# Tuning a minibinder against a Fibrobacter DUF3887 protein

The target is a DUF3887 domain-containing protein from Fibrobacter. The site of interest combines helices and strands, with aromatic and aliphatic side chains among polar and charged ones.

Target sequence: MKIKSIILTLLLCSFAFAGPHSSECVKAMVDHLKAEKYDKAFDAVLDDSPFLKGNVNVSNLKMQYATVFQNISAQYGKPVGFEILGTKTVGTLERTGFLIQCEKNAWVIEVTEYNNPVSKKQYIVNFKVVDENEAFSRYGV

The starting minibinder, 69 residues long: MTLAEVFKEKKYSLDELFQVAEFLVLLQKKGKDPEKMSREEYNRRLDEFLEERRRSGKMHYDFQAFINQ

All structures and outcomes here come from computation, and none from experiment. Each round compares a variant with the baseline, the best design so far, and its mutations carry forward only if it ranks higher. Mutated residues always belong to the binder.

## Round 1

Problem: The starting design has no reliable pose on the target, so the contacts of His60, in the binder's strand, are unknown. What is the net effect of His60→Tyr on binding?

Solution: Essentially none is predicted, and the baseline stays. The variant cannot be placed reliably either, leaving no contacts to interpret.

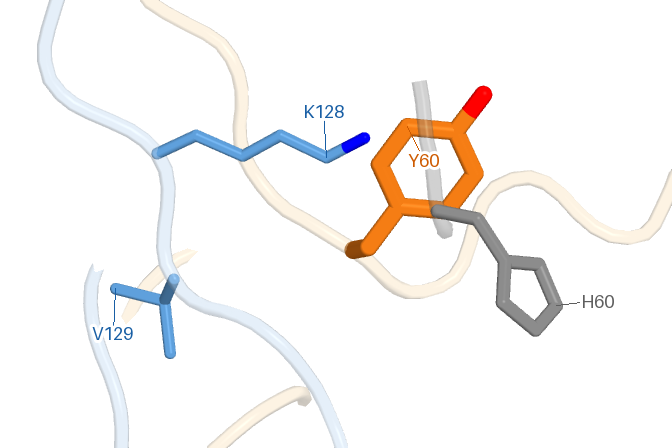
His60→Tyr near target Lys128 and Val129, with the old binder overlaid on the new pose, the old side chain gray, the new one orange and target residues blue. Dashes in these pictures mark polar contacts in a single prediction; a bond that most other predictions lack is treated as absent in the text.

## Round 2

Problem: Imagine Leu17→Asp in helix 2 together with Ile67→Thr in helix 4, neither position having known contacts. How would affinity compare?

Solution: Predicted affinity is lower. Both mutations make a hydrophobic position more polar, but without a trustworthy pose the cause remains open.

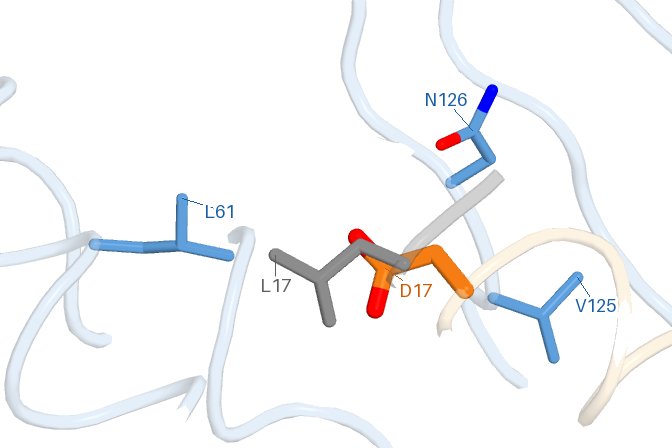
Leu17→Asp near target Leu61, Val125 and Asn126, with the old binder overlaid on the new pose.

## Round 3

Problem: Glu22→Leu removes a charge from helix 2 and Phe63→Lys adds one to helix 4, both at positions with unknown partners. Is this a worse binder?

Solution: Yes, it is predicted to bind worse. Its placement is still uncertain, so contacts offer no explanation.

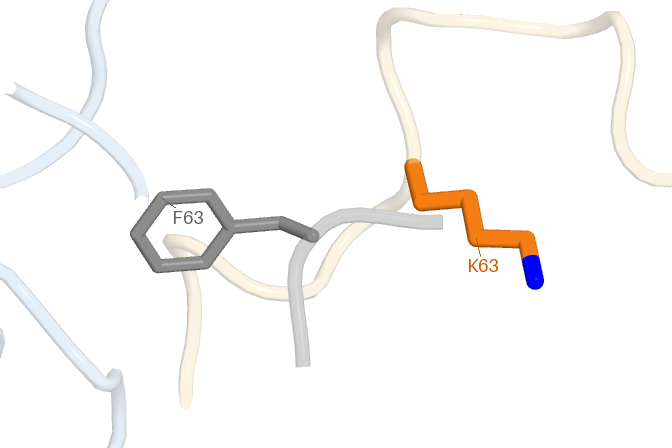
Phe63→Lys, with the old binder overlaid on the new pose and no target residue near enough to show.

## Round 4

Problem: Phe7→Ala removes a ring from helix 1, while Phe66→Trp enlarges one in helix 4. Neither phenylalanine has established contacts. What is the net effect?

Solution: A net loss in predicted binding. The pose remains unresolved, and the two effects cannot be separated.

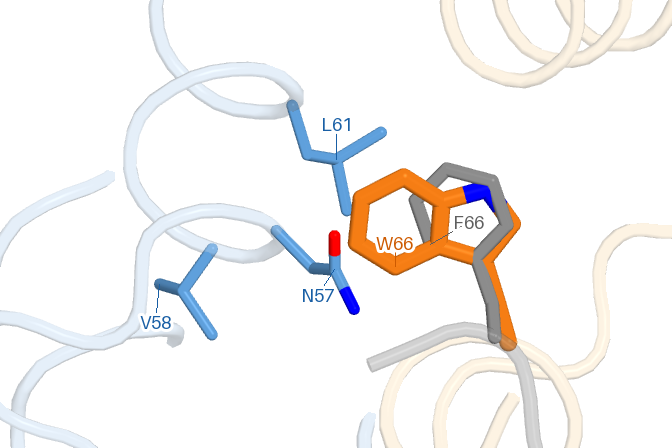
Phe66→Trp beside target Asn57, Val58 and Leu61.

## Round 5

Problem: Suppose the only mutation is Phe63→Leu, replacing a helix 4 ring whose partners are unknown. How would affinity compare?

Solution: Predicted affinity is far higher, and this becomes the baseline. The binder now has a credible pose. Its Leu63 rests against target Leu52 and Phe127, while its backbone hydrogen-bonds to target Asn126 and the backbone of Phe127. Leucine probably fits where a rigid ring is awkward, while keeping the hydrophobic character that lysine lacks.

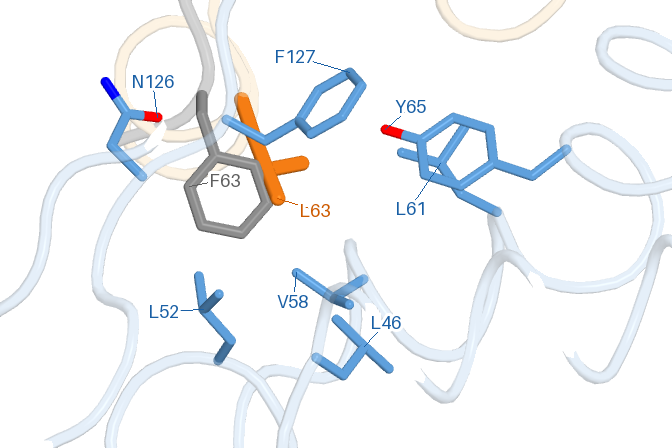
Phe63→Leu among target residues including Leu52, Val58, Asn126 and Phe127.

## Round 6

Problem: The binder's loop residue Tyr12 hydrogen-bonds through its backbone to target Gln75. Is the binder worse after Tyr12→Thr?

Solution: Yes, modelled binding is weaker. Thr12 makes no lasting contact, and nearby packing rearranges. Since the lost bond comes from the backbone, the tyrosine ring may help by holding the loop in position.

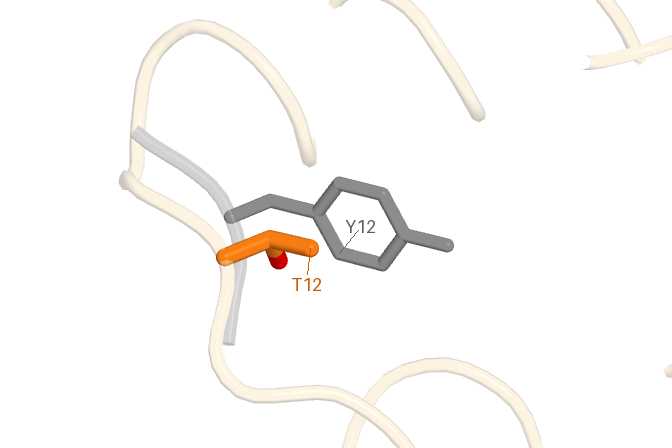
Tyr12→Thr, with the old binder overlaid on the new pose and no target residue within drawing range.

## Round 7

Problem: Leu14 in helix 2 touches target Ile72, Trp107 and Val129. The binder's strand residue Tyr61 meets target Tyr65, Phe127 and Val129, hydrogen-bonding to Tyr65 and pairing backbones with Val129. What is the net effect of Leu14→Phe with Tyr61→Gly?

Solution: A net loss in computed binding. Phe14 reaches target Phe69, Tyr76 and Trp107, but Gly61 retains only the backbone pairing. Losing the tyrosine's packing and hydrogen bond is a plausible cause, though the bulkier Phe14 may contribute.

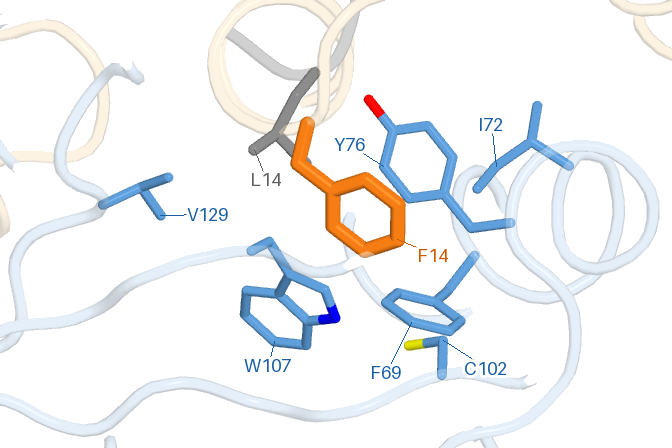
Leu14→Phe among target residues including Phe69, Ile72, Tyr76 and Trp107.

## Round 8

Problem: Phe66 in helix 4 lies against target Asn57 and Leu61. How would affinity compare with Phe66→Val alone?

Solution: It is predicted to be lower. Val66 keeps target Leu61 but loses Asn57, suggesting that the shorter side chain covers this surface less well.

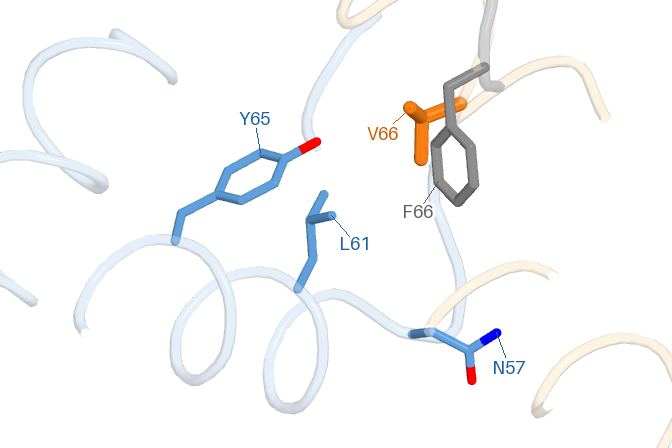
Phe66→Val beside target Asn57, Leu61 and Tyr65.

## Round 9

Problem: In helix 2, Leu14 contacts target Ile72, Trp107 and Val129, and Leu17 leans on target Asn71. Is the binder worse after Leu14→Pro and Leu17→Gln?

Solution: No, it is predicted to bind far better, and both mutations join the baseline. Pro14 nestles against target Ile72, Tyr76 and Trp107, while Gln17 hydrogen-bonds to target Asn71 and Gln75. Binder Asp15 also gains contact with target Val129, Val130 and Asp131.

Proline is often tolerated near the start of a helix, and glutamine's amide suits neighboring amides. Either could account for the gain.

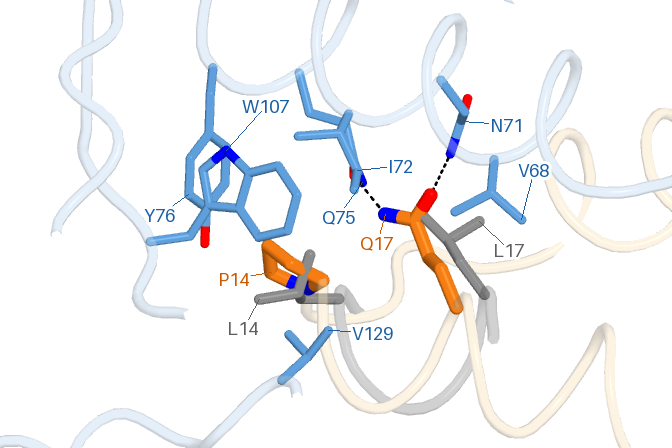
Leu14→Pro and Leu17→Gln with target residues including Asn71, Ile72, Gln75, Tyr76 and Trp107.

## Round 10

Problem: The binder's loop residue Lys11 grazes target Gln75, and its Phe66 covers target Asn57 and Leu61. What is the net effect of Lys11→Tyr with Phe66→Ser?

Solution: A large predicted loss, and the binder no longer has a dependable pose. Small, polar serine may suit target Leu61 poorly, or tyrosine may disturb the loop, but there are no reliable contacts to settle it.

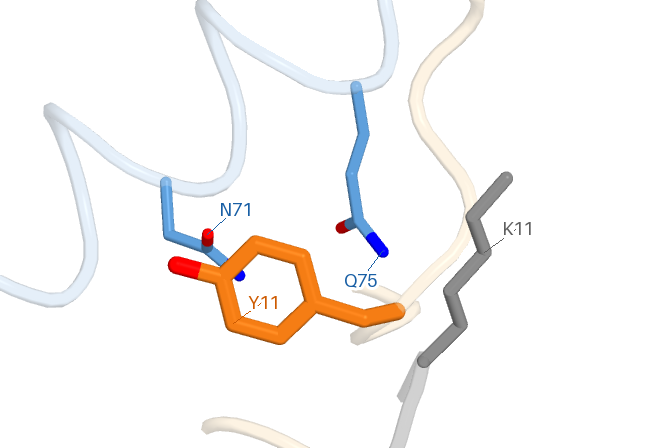
Lys11→Tyr near target Asn71 and Gln75, with the variant overlaid on the earlier design's pose.

## Round 11

Problem: In helix 2, Phe18 sits among target Tyr65, Val68, Phe69, Trp107, Phe127 and Val129, while Lys29 brushes target Asn57. Binder Tyr61 hydrogen-bonds to target Tyr65 and meets Phe127 and Val129. How would affinity compare after Phe18→Trp, Lys29→Ser and Tyr61→Val?

Solution: Modelled affinity is far lower. Trp18 exchanges target Phe127 for Ile72, and Ser29 stays peripheral. Val61 keeps its backbone pairing but loses target Tyr65 and Phe127. An oversized ring at position 18 and the missing tyrosine are both plausible causes.

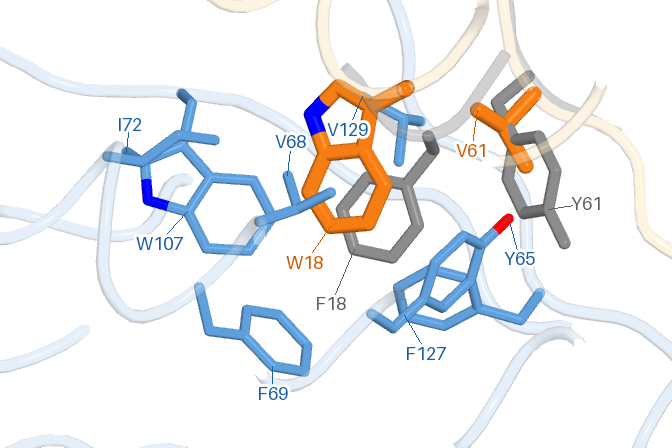
Phe18→Trp and Tyr61→Val with target residues including Tyr65, Trp107, Phe127 and Val129.

## Round 12

Problem: In helix 2, Asp15 touches target Val129, Val130 and the similarly charged Asp131, while Ala21 scarcely reaches target Leu61, Gln64 and Val68. Binder His60 skims target Lys128 through Val130. Is the binder worse after Asp15→Val, Ala21→Val and His60→Tyr?

Solution: No, predicted binding improves, and all three carry forward. Val15 keeps the same neighbors without the charge, Val21 meets target Gln64, and Tyr60 rests on target Val130. Binder Met59 also pairs backbones with target Asp131. Relief of repulsion is a reasonable explanation, although this round isolates no mutation.

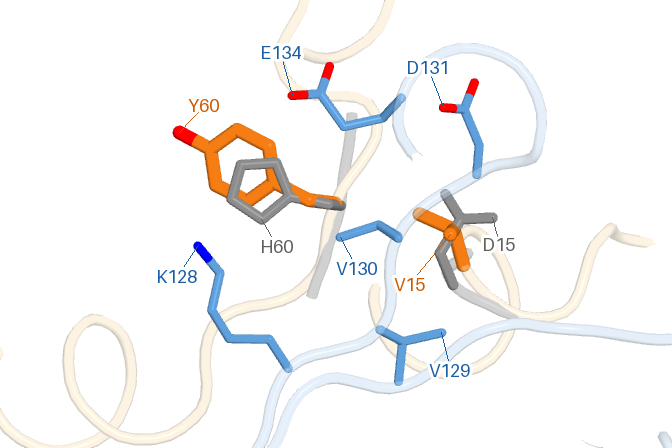
Asp15→Val and His60→Tyr near target Lys128, Val129, Val130, Asp131 and Glu134.

## Round 13

Problem: Binder Pro14 contacts target Ile72, Tyr76 and Trp107, and Ile67 in helix 4 touches target Asn55. What is the net effect of Pro14→Met with Ile67→Leu?

Solution: A large loss in computed binding. Met14 keeps the same partners, but binder Gln17 loses packing against target Val68 and Asn71, and Leu67 only grazes target Leu52. The longer methionine may nudge helix 2, or leucine's different branching may loosen helix 4.

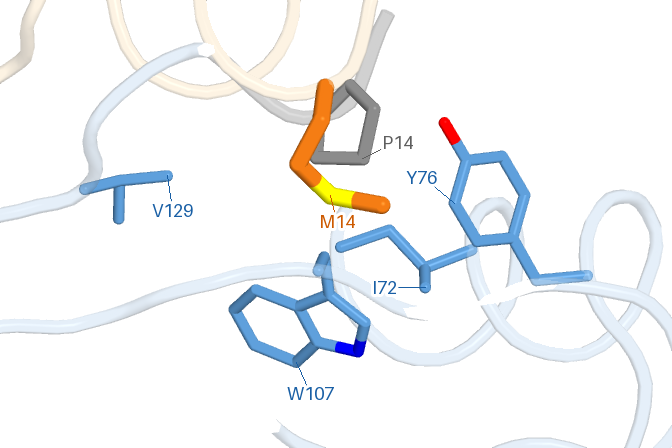
Pro14→Met beside target Ile72, Tyr76, Trp107 and Val129.

## Round 14

Problem: Binder Phe18 occupies the target's aromatic pocket, and binder Ile67 meets target Asn55. Imagine Phe18→Ile with Ile67→Glu. How would affinity compare?

Solution: It is expected to be far lower. Ile18 retains target Tyr65, Val68 and Val129 but loses Phe69, Trp107 and Phe127, and Glu67 finds no stable partner. Isoleucine probably underfills the pocket, though the new charge may also cost something.

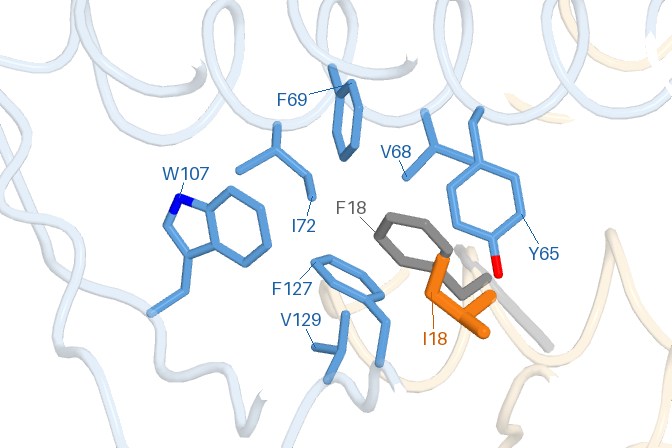
Phe18→Ile among target residues including Tyr65, Phe69, Trp107 and Phe127.

## Round 15

Problem: Leu3 in helix 1 lies against target Gln64 and Thr67. Is the binder worse after Leu3→Phe?

Solution: No, predicted binding is about the same, so leucine stays. Phe3 keeps those partners and adds target Val68. Leucine may already supply most of the useful coverage here.

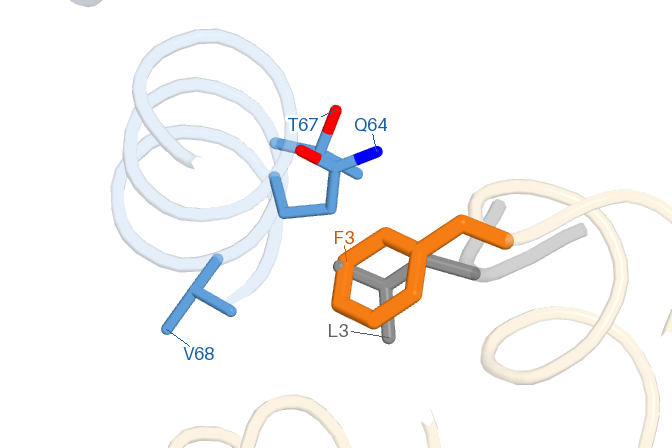
Leu3→Phe beside target Gln64, Thr67 and Val68.

## Round 16

Problem: In helix 4, binder Gln64 touches target Phe51 and Asn126 and hydrogen-bonds to the backbone of target Val125. Binder Phe66 contacts target Leu61. What is the net effect of Gln64→Met with Phe66→Val?

Solution: A net gain in predicted binding, and both enter the baseline. Met64 gives up the Val125 bond but keeps the packing and a backbone hydrogen bond to target Asn126. Val66 has no persistent contact, while binder Leu63 gains target Val58 and binder Ile67 gains target Asn57.

Phe66→Val alone is unfavorable in round 8, which points toward methionine suiting the hydrophobic target Phe51. The baseline has changed since then, however, so the credit is uncertain.

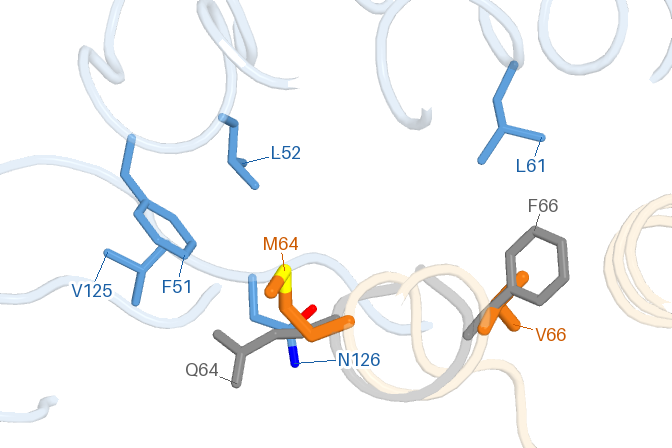
Gln64→Met and Phe66→Val with target Phe51, Leu52, Leu61, Val125 and Asn126.

## Round 17

Problem: In helix 2, Val21 contacts target Gln64 and Tyr65, while Leu24 just reaches target Gln64. How would affinity compare after Val21→Leu and Leu24→Gly?

Solution: Computed affinity is roughly unchanged, and the baseline stands. Leu21 keeps the same partners, and Gly24 has none. Both positions may be tolerant, or their effects may cancel.

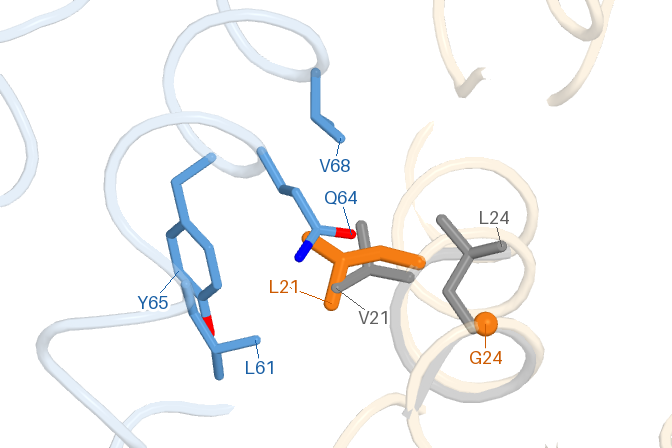
Val21→Leu and Leu24→Gly near target Leu61, Gln64, Tyr65 and Val68.

## Round 18

Problem: Binder Phe18 fills the aromatic pocket, while binder Tyr61 hydrogen-bonds to target Tyr65 and pairs backbones with target Val129. Is the binder worse after Phe18→His and Tyr61→Ala?

Solution: Yes, it is predicted to bind far worse, and the pose shifts. His18 hydrogen-bonds to target Tyr65 and touches Lys128 and Val129, but loses most of the pocket. Ala61 disengages, and binder Met59 and Tyr60 lose contacts too. The original rings probably anchor helix 2 and the strand together.

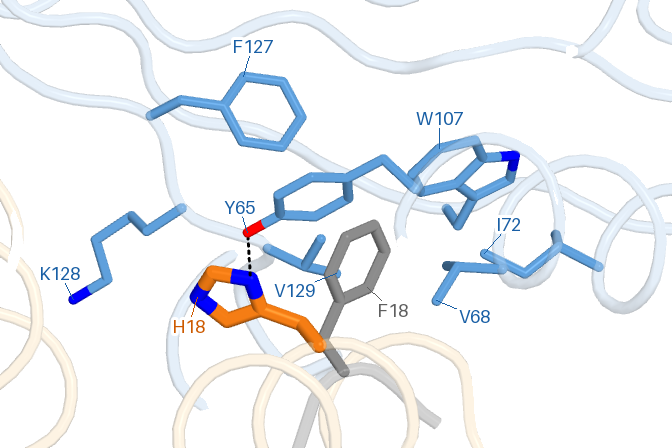
Phe18→His among target residues including Tyr65, Trp107, Lys128 and Val129.

## Round 19

Problem: In helix 1, Leu3 touches target Gln64 and Thr67, and Phe7 covers target Thr67, Val68 and Asn71. Binder Val15 meets target Val129 through Asp131. What is the net effect of Leu3→Gly, Phe7→Ala and Val15→Ile?

Solution: A large predicted loss. Gly3 loses contact and Ala7 only brushes target Gln75, while Ile15 keeps valine's partners. The backbone bonds from binder Tyr12 and Met59 to the target also disappear. Stripping helix 1 of its packing seems the likeliest cause, although Ile15 could contribute.

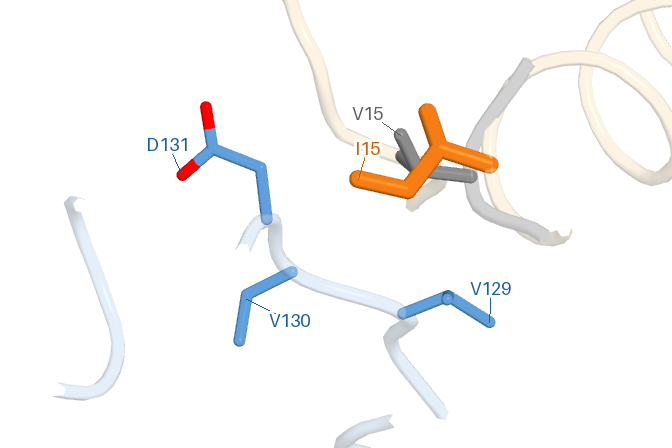
Val15→Ile beside target Val129, Val130 and Asp131.

## The final design

The best design is the round 16 variant, which has a confidently modelled interface and is predicted to bind far better than the start. It carries Leu14→Pro, Asp15→Val, Leu17→Gln, Ala21→Val, His60→Tyr, Phe63→Leu, Gln64→Met and Phe66→Val.

Final sequence: MTLAEVFKEKKYSPVEQFQVVEFLVLLQKKGKDPEKMSREEYNRRLDEFLEERRRSGKMYYDLMAVINQ

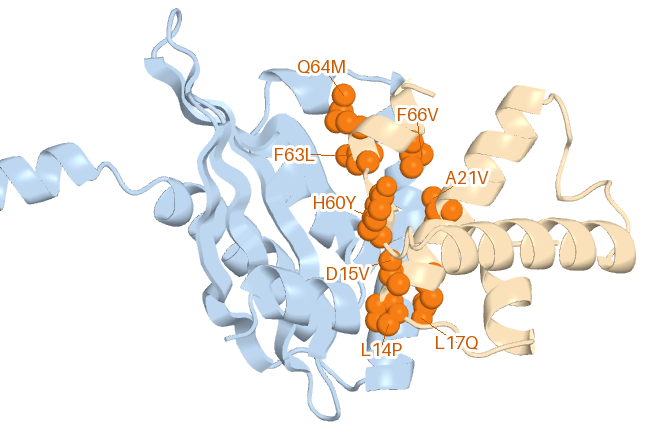
The final complex, with the target pale blue, the binder pale orange and side chains that differ from the start as orange spheres.

## What this target wants

The predictions favor hydrophobic anchors of a particular size. The clearest case is leucine at binder position 63, against target Phe42, Leu52, Val58 and Phe127. Phenylalanine at 18 suits the pocket lined by target Tyr65, Phe69, Trp107 and Phe127, and tyrosine at 61 adds a hydrogen bond to target Tyr65. Every replacement of these last two ranks lower, though always alongside other mutations.

Along the target's strand and adjoining loop, the favored design pairs the backbones of binder Met59, Tyr61 and Leu63 with target Asp131, Val129 and Phe127. Binder Asp62 forms a salt bridge with target Lys128, binder Tyr60 covers target Val130, and binder Met64 meets target Phe51.

On helix 2, the predictions favor compact proline at 14, an uncharged side chain at 15, an aliphatic one at 21, and glutamine at 17 to bond with target Asn71 and Gln75. Elsewhere on the binder, they favor substantial hydrophobic residues at 3 and 7, tyrosine at 12 and isoleucine at 67.

They argue against a negative charge beside target Asp131, resizing the ring at binder position 18, trimming Tyr61 or helix 1, and polar replacements at 63, 66 or 67. Most of those warnings come from combined mutations, so they are less certain than the preference for Leu63.